# Designing a nanobody against a Burkholderiales stress responsive protein

The starting design was a 115-residue nanobody modelled against a stress responsive protein from Burkholderiales. Every structure and change in binding described here was computed rather than measured.

Target sequence: MLRHIVMWTLKRPEDAPKVKALLDSCKGLVPGMYEFDVGIKTEGLEANCDVVLVSTFETKDALAAYIPHPHHQGVVAQIREMAATRHVVDFNV

Starting nanobody: QLQLVESGGGLVQAGGSMRLSCAASRNIRDYVMGWHRQAPGKQRELVAKIADDVTIYADSVKGRFTISRDNTKNTVYLQMNSLKVEDTAVYYCAAYGNRGVPDYWGQGTQVTVSS

Structure prediction before any mutation:
């Protein structure tokens, strides 16, 4: 299984609920998507990022099918306008 | 546990309209909500999904169906316009938690479109 984790900082932290809604709309876009959990930093806890995606794909082929999906591409375009930074790691589990 | 109950199904003439409702047993604000359908002899398929105000539709229903939600009533709606015989199916309300598949399903409501 492949775990795909992405963290963003936002130009405006108040945009975090919109980024979460956009990412949540990607749930179930492709076969082989297991975990797909979007978190917003908890107020009062130390954080250097605003939003996190924690996702698990059955295979790297499933992740490769997700990336070019037209809905996902539209979501990425909108997030890019709101994001200041993006960090990603993919690893086997 | 989240319970989902669909209503509003029935018989309708082709070209007509129908509105489905899905009542949830508790707050749905944090769920991605969706409608799926299963025609006789077919696999269950996505119709529409809503995450906050972000929506996605199956190509076969775009421009004809509208998903919406009222978080104060814990209710999700599917407005179906310009109905076709091909839209005949059992319609299921669904809720996504933290997975890429629905965690909760309703029992379904029958929609029958006659020519």
């Amino acid at each position: 299984m492949l775990r795909h984790i992405v963290m963003w900082t936002l130009k405006r932290p108040e945009d975090a609920p919109k980024v979460k809604a956009l990412l949540d709309s990607c749930k179930g876009l492709v076969p082989g998507m297991y975990e797909f959990d979007v978190g917003i930093k908890t107020e009062g806890l130390e954080a250097n990022c605003d939003v996190v995606l924690v996702s698990t794909f059955e295979t790297k082929d499933a992740l490769a099918a997700y990336i070019p999906h037209p809905h996902h591409q539209g979501v990425v375009a909108q997030i890019r306008e709101m994001a200041a930074t993006r960090h990603v790691v993919d690893f086997n589990v | 546990q989240l319970q989902l109950v669909e209503s509003g199904g029935g018989l309708v003439q082709a070209g007509g309209s129908m509105r489905l409702s899905c009542a949830a047993s508790r707050n749905i604000r944090d769920y991605v909500m969706g409608w799926h359908r299963q025609a006789p002899g077919k696999q269950r398929e996505l119709v529409a999904k809503i995450a906050d105000d972000v929506t996605i539709y199956a190509d076969s229903v775009k421009g004809r169906f509208t998903i919406s939600r009222d978080n104060t009533k814990n209710t999700v709606y599917l407005q179906m316009n310009s109905l076709k015989v091909e839209d005949t199916a059992v319609y299921y309300c669904a809720a996504y938690g933290n997975r890429g598949v629905p965690d909760y399903w309703g029992q379904g409501t029958q929609v029958t479109v006659s020519s």

Numbering runs sequentially along each chain, without an antibody scheme. The nanobody's CDR2 loop lay against helical target residues, including Ala21, Leu22, Ser25 and His71, while Val32 of CDR1 touched target Asp24. CDR3 made hydrogen bonds through its backbone to target loop residues Lys27 and Gly28 and strand residues Tyr34 and Phe36.

Each variant was compared with the parent sequence, meaning the best design up to that point.

## Val54Tyr

Val54 of CDR2 rested against target Ala21, Leu22 and Ser25. Consider its replacement by tyrosine, which greatly worsened predicted binding. No reliable bound arrangement emerged, perhaps because the ring was too large to sit against the helix.

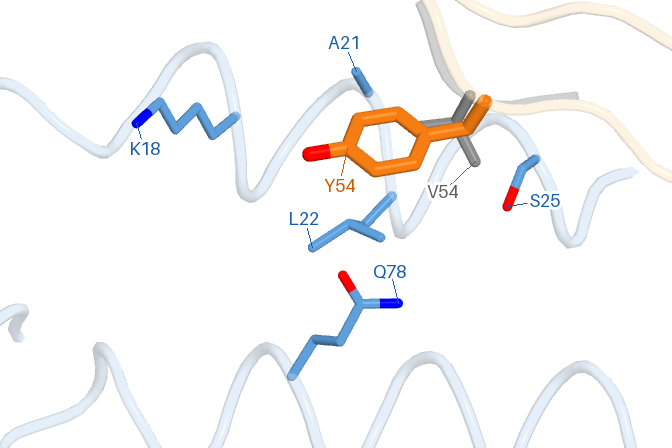
Val54Tyr near target Ala21, Leu22 and Ser25, with the old side chain gray, the new one orange and target residues blue. The close-ups each come from a single predicted structure, whose polar contacts are dashed; the text goes by what most predictions agree on, which may be fewer bonds.

## Tyr96Glu

Tyr96 of CDR3 lay against target Lys27. Set against the parent sequence, the glutamate variant was predicted to bind far more weakly. Its placement was uncertain. Although glutamate can pair with lysine, the ring's broad packing surface probably mattered more.

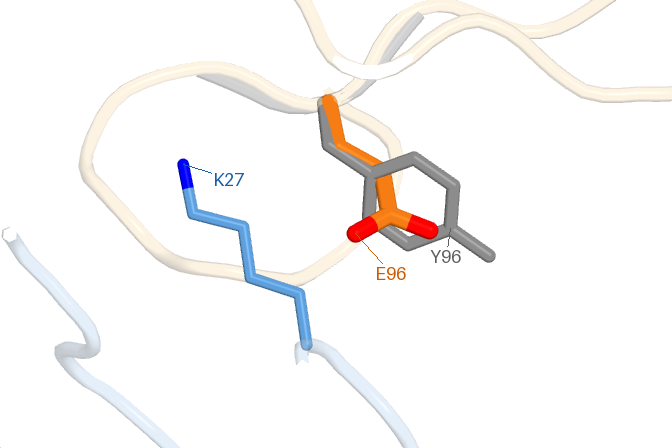
Tyr96Glu overlaid on the parent pose, beside target Lys27.

## Asn98Gly and Arg99Ser

In CDR3, Asn98 shared a backbone hydrogen bond with target Phe36 and touched Asp37, while Arg99 only grazed the target. Modelled engagement waned sharply with glycine and serine in their places. No dependable complex resulted. Glycine may have loosened the loop, although neither replacement was tested alone.

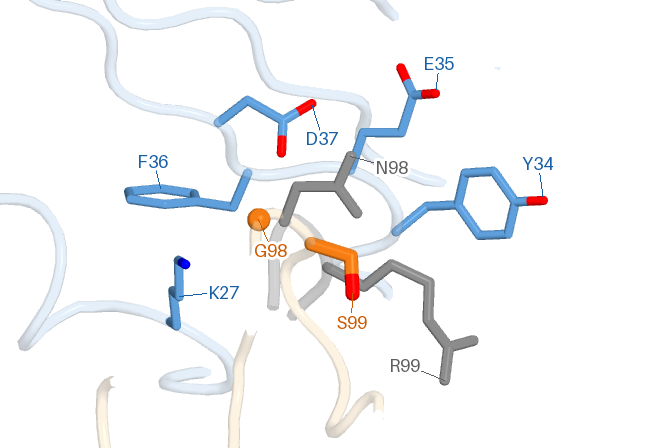
Asn98Gly and Arg99Ser near target Lys27 and Tyr34 through Asp37.

## Asn98Pro and Arg99Ser

Serine again replaced the lightly engaged Arg99, while proline replaced Asn98 opposite target Phe36 and Asp37. In silico, affinity declined steeply relative to the parent sequence. The contacts could not be trusted. Proline lacks a backbone amide hydrogen and could have disrupted pairing with the strand, but Arg99Ser might explain both losses.

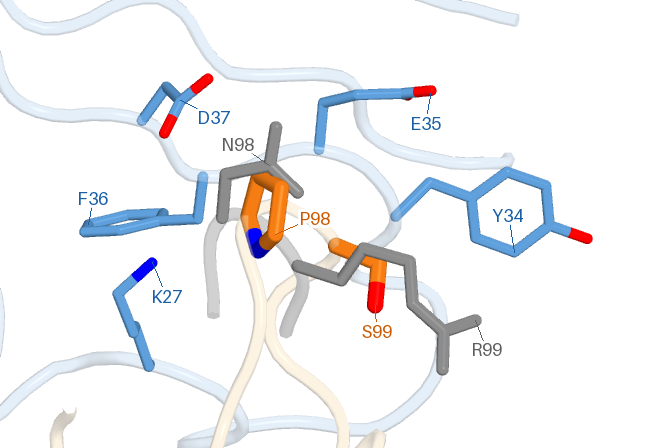
Asn98Pro and Arg99Ser near target Lys27 and Tyr34 through Asp37.

## Asp53Thr, Val54Ser and Arg99Lys

Binder Asp53 formed a salt bridge with target Lys18, Val54 covered the target helix, and Arg99 made only glancing contacts. The three replacements together were expected to weaken the complex greatly. No clear binding mode remained, plausibly because a charge pair and a hydrophobic contact were removed at once.

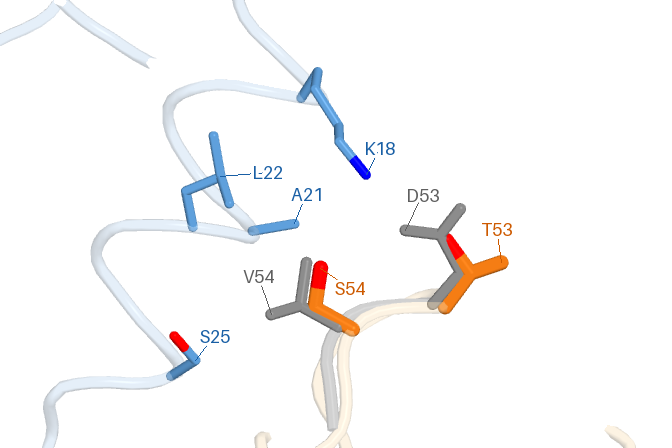
Asp53Thr and Val54Ser overlaid on the parent pose, near target Lys18, Ala21, Leu22 and Ser25.

## Ile56Leu

Ile56 of CDR2 touched target His71. Consider its replacement by leucine, which improved predicted binding. Leucine touched the same histidine, so the contacts did not explain the gain, though its different branching may have fitted better. This variant became the parent sequence.

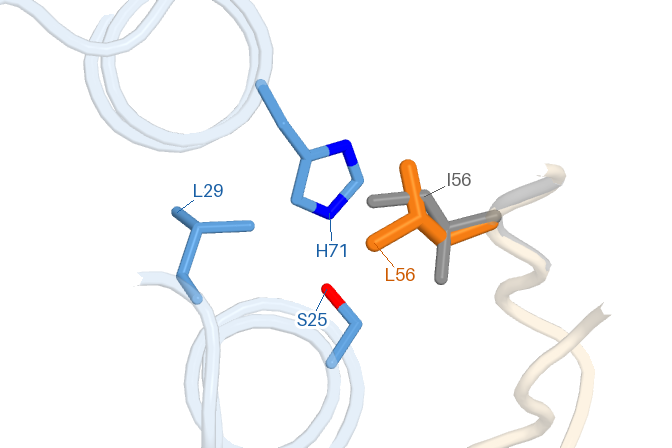
Ile56Leu near target Ser25, Leu29 and His71.

## Lys49His and Val101Pro

Lys49 of CDR2 donated a hydrogen bond to the backbone of target Lys27, and Val101 of CDR3 brushed target Met33. Compared with the parent sequence, the variant with histidine and proline was predicted to bind more tightly.

His49 kept the hydrogen bond and packed against target Ser25, while binder Leu56 gained contact with target Leu29. Pro101 remained peripheral. Closer packing or a stiffer CDR3 could have helped, and both replacements were carried forward.

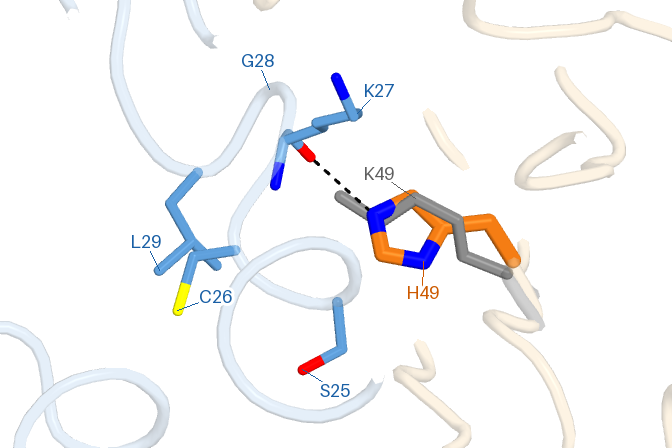
Lys49His beside target Ser25 through Leu29.

## Asp52Gly and Gly100His

Asp52 of CDR2 now scarcely reached target Ala21, whereas Gly100 of CDR3 made backbone hydrogen bonds with target Gly28 and Tyr34. With both replaced, computed engagement fell sharply. The nanobody could not be placed reliably; histidine may have crowded the backbone pairing.

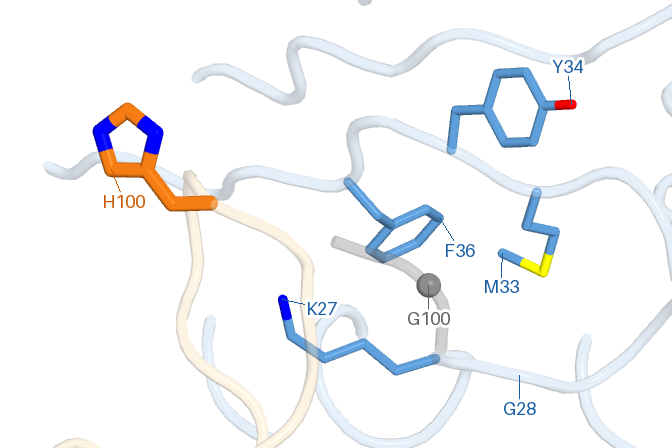
Gly100His overlaid on the parent pose, near target Gly28, Met33 and Tyr34.

## Gly100Ser

Here only Gly100, bonded to target Gly28 and Tyr34, was replaced. In silico, the serine variant's affinity dropped far below that of the parent sequence.

Ser100 kept the backbone bond to target Tyr34 and touched Lys27 and Met33, but its bond to Gly28 was no longer between backbones. Binder His49 also shifted its packing from target Ser25 to Lys27. The hydroxyl may have disturbed a precise geometry that added contacts could not make up for.

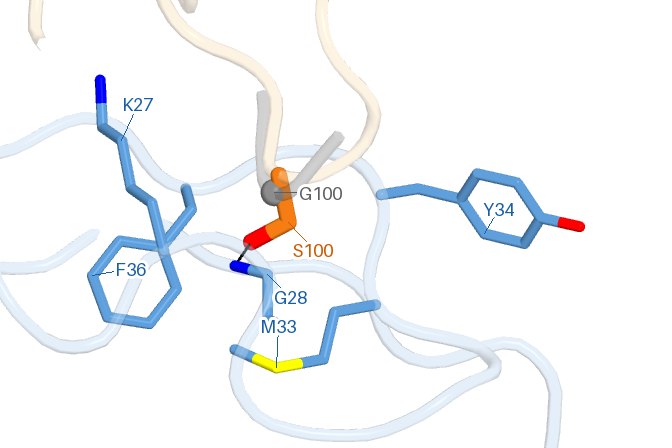
Gly100Ser among target Lys27, Gly28, Met33 and Tyr34.

## Leu56Phe

Binder Leu56 lay against target Leu29 and His71. Phenylalanine here was expected to leave the complex about as stable. The ring kept both contacts and reached target His69, and the backbone of binder Arg99 gained a bond to target Lys27. The site apparently accepted extra bulk without rewarding it, and leucine was retained.

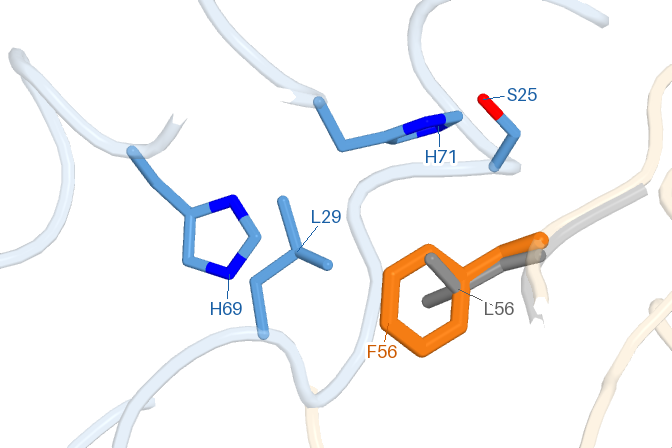
Leu56Phe near target Leu29, His69 and His71.

## His49Trp and Asp52Ile

Binder His49 engaged target Ser25 and Lys27, while Asp52 skimmed target Ala21. Consider tryptophan and isoleucine in their places, which made predicted binding much worse. No credible arrangement was found, possibly because tryptophan could not fit where histidine had bonded.

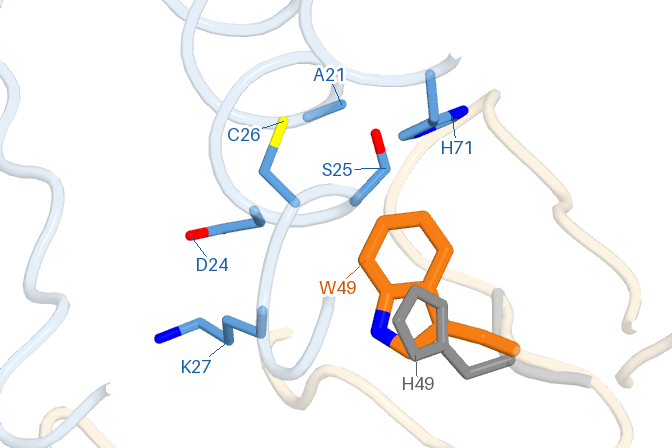
His49Trp overlaid on the parent pose, near target Asp24 through Lys27.

## Val54Trp, Tyr96Asp and Asn98Ile

These three binder positions met the target's helix, Lys27 and strand, respectively. Against the parent sequence, the variant was predicted to bind far more weakly. Its position was unresolved. Bulk at 54 and an acid at 96 echoed earlier losses, but their effects could not be separated.

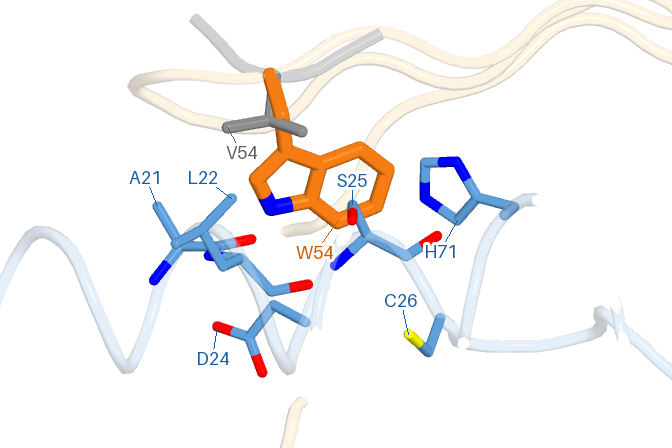
Val54Trp overlaid on the parent pose, near target Ala21, Leu22 and Ser25.

## Asp52Leu and Gly100Phe

Binder Asp52 lightly touched target Ala21, and Gly100 bridged target Gly28 and Tyr34. Modelled engagement waned greatly with leucine and phenylalanine. Leu52 packed against target Ala21, and Phe100 against target Lys27, Gly28, Met33 and Phe36. However, the backbone bond to Gly28 disappeared, suggesting that packing was a poor substitute for it.

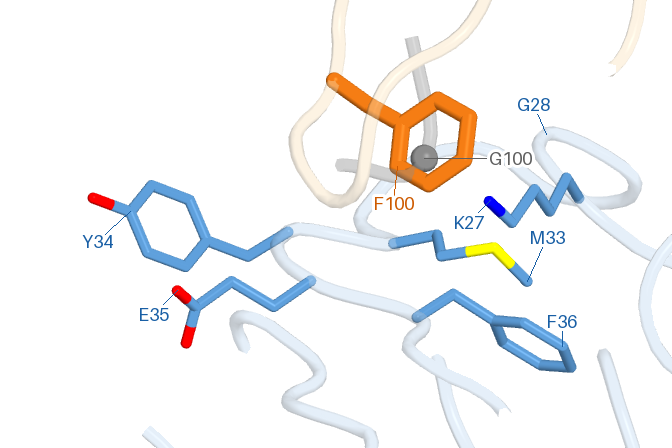
Gly100Phe, with the parent overlaid on the variant's pose, near target Gly28, Met33, Tyr34 and Phe36.

## Gly97Asp and Asn98His

The backbones of binder Gly97 and Asn98 bonded to target Lys27 and Phe36, respectively. In silico, the variant's affinity declined severely. No trustworthy contacts emerged. A side chain at 97 may have distorted the loop, or histidine may have suited the strand poorly.

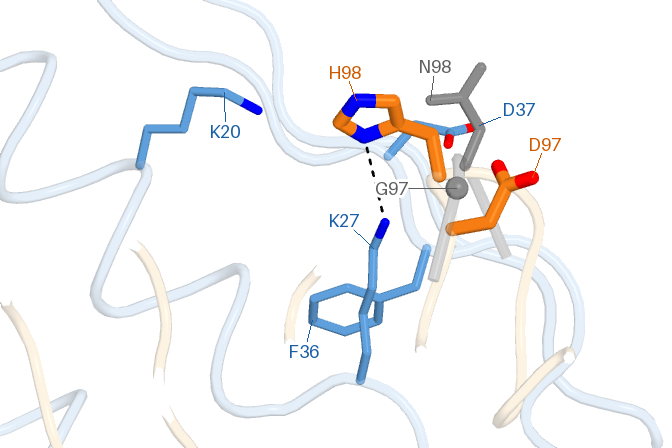
Gly97Asp and Asn98His near target Lys20, Lys27, Phe36 and Asp37.

## Arg99Lys, Gly100Ala and Pro101Leu

In the parent sequence, Arg99 leaned on target Tyr34, Gly100 bonded to target Gly28 and Tyr34, and Pro101 grazed target Met33 and Tyr34. Together, the replacements were expected to strengthen the complex.

Ala100 preserved both backbone bonds and added packing against target Met33. The Lys99 backbone bonded to target Lys27, Leu101 stayed marginal, and binder Ala51 lost contact with target Ser25. A methyl group may have been small and nonpolar enough to leave the pairing intact, although its contribution was not isolated. All three replacements were carried forward.

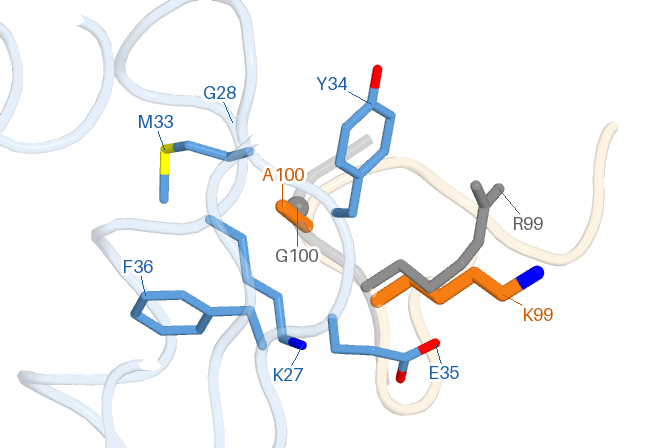
Arg99Lys and Gly100Ala near target Lys27, Gly28, Met33 and Tyr34.

## Leu56Tyr and Lys99Trp

Binder Leu56 touched target Leu29 and His71, and Lys99 bonded to target Lys27. Consider the two aromatic replacements, which greatly worsened predicted binding. The nanobody sat differently, with Tyr56 against target Ala64, Ala65 and Pro68, and Trp99 against target Arg80 and Ala83 through Arg86. The rings may have favored another surface at the expense of the original contacts.

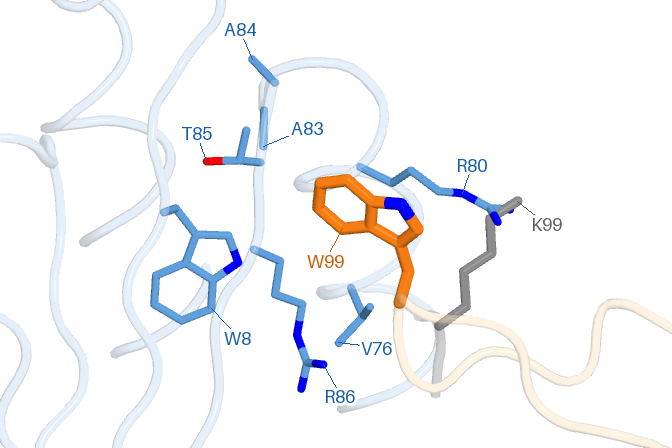
Lys99Trp, with the parent overlaid on the variant's pose, near target Arg80 and Ala83 through Arg86.

## The final design and the target's preferences

The best design carried Lys49His, Ile56Leu, Arg99Lys, Gly100Ala and Val101Leu. Its interface was modelled with confidence, and it was predicted to bind far better than the starting nanobody.

Final nanobody: QLQLVESGGGLVQAGGSMRLSCAASRNIRDYVMGWHRQAPGKQRELVAHIADDVTLYADSVKGRFTISRDNTKNTVYLQMNSLKVEDTAVYYCAAYGNKALPDYWGQGTQVTVSS

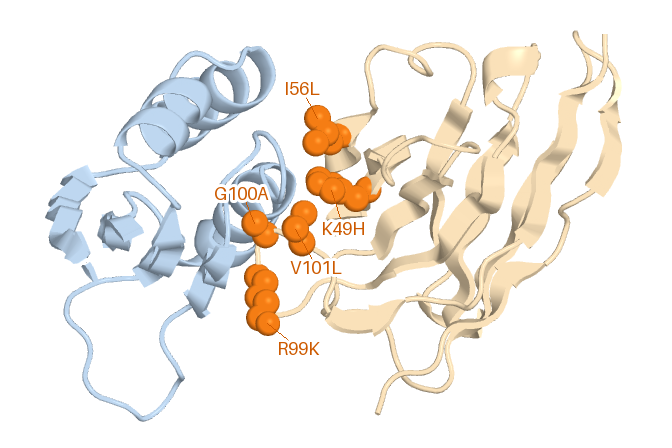
The final complex, with the target pale blue, the binder pale orange and side chains that differ from the start as orange spheres.

The predictions favored a binder whose CDR3 backbone, from 97 to 100, bonded to target Lys27, Gly28, Tyr34 and Phe36. That meant keeping Gly97 and Asn98, with alanine or glycine at 100 and the Tyr96 ring against target Lys27. In CDR2 they favored a compact hydrogen bond donor such as histidine at 49, a small hydrophobic residue at 54, and leucine or phenylalanine at 56.

Tyrosine at 54, glutamate at 96 and serine at 100 were each disfavored alone, and large rings at 100 or tryptophan at 49 or 99 were disfavored in combinations. Overall, the models preferred modest side chains that preserved the backbone hydrogen bonds over bulk that merely added contacts.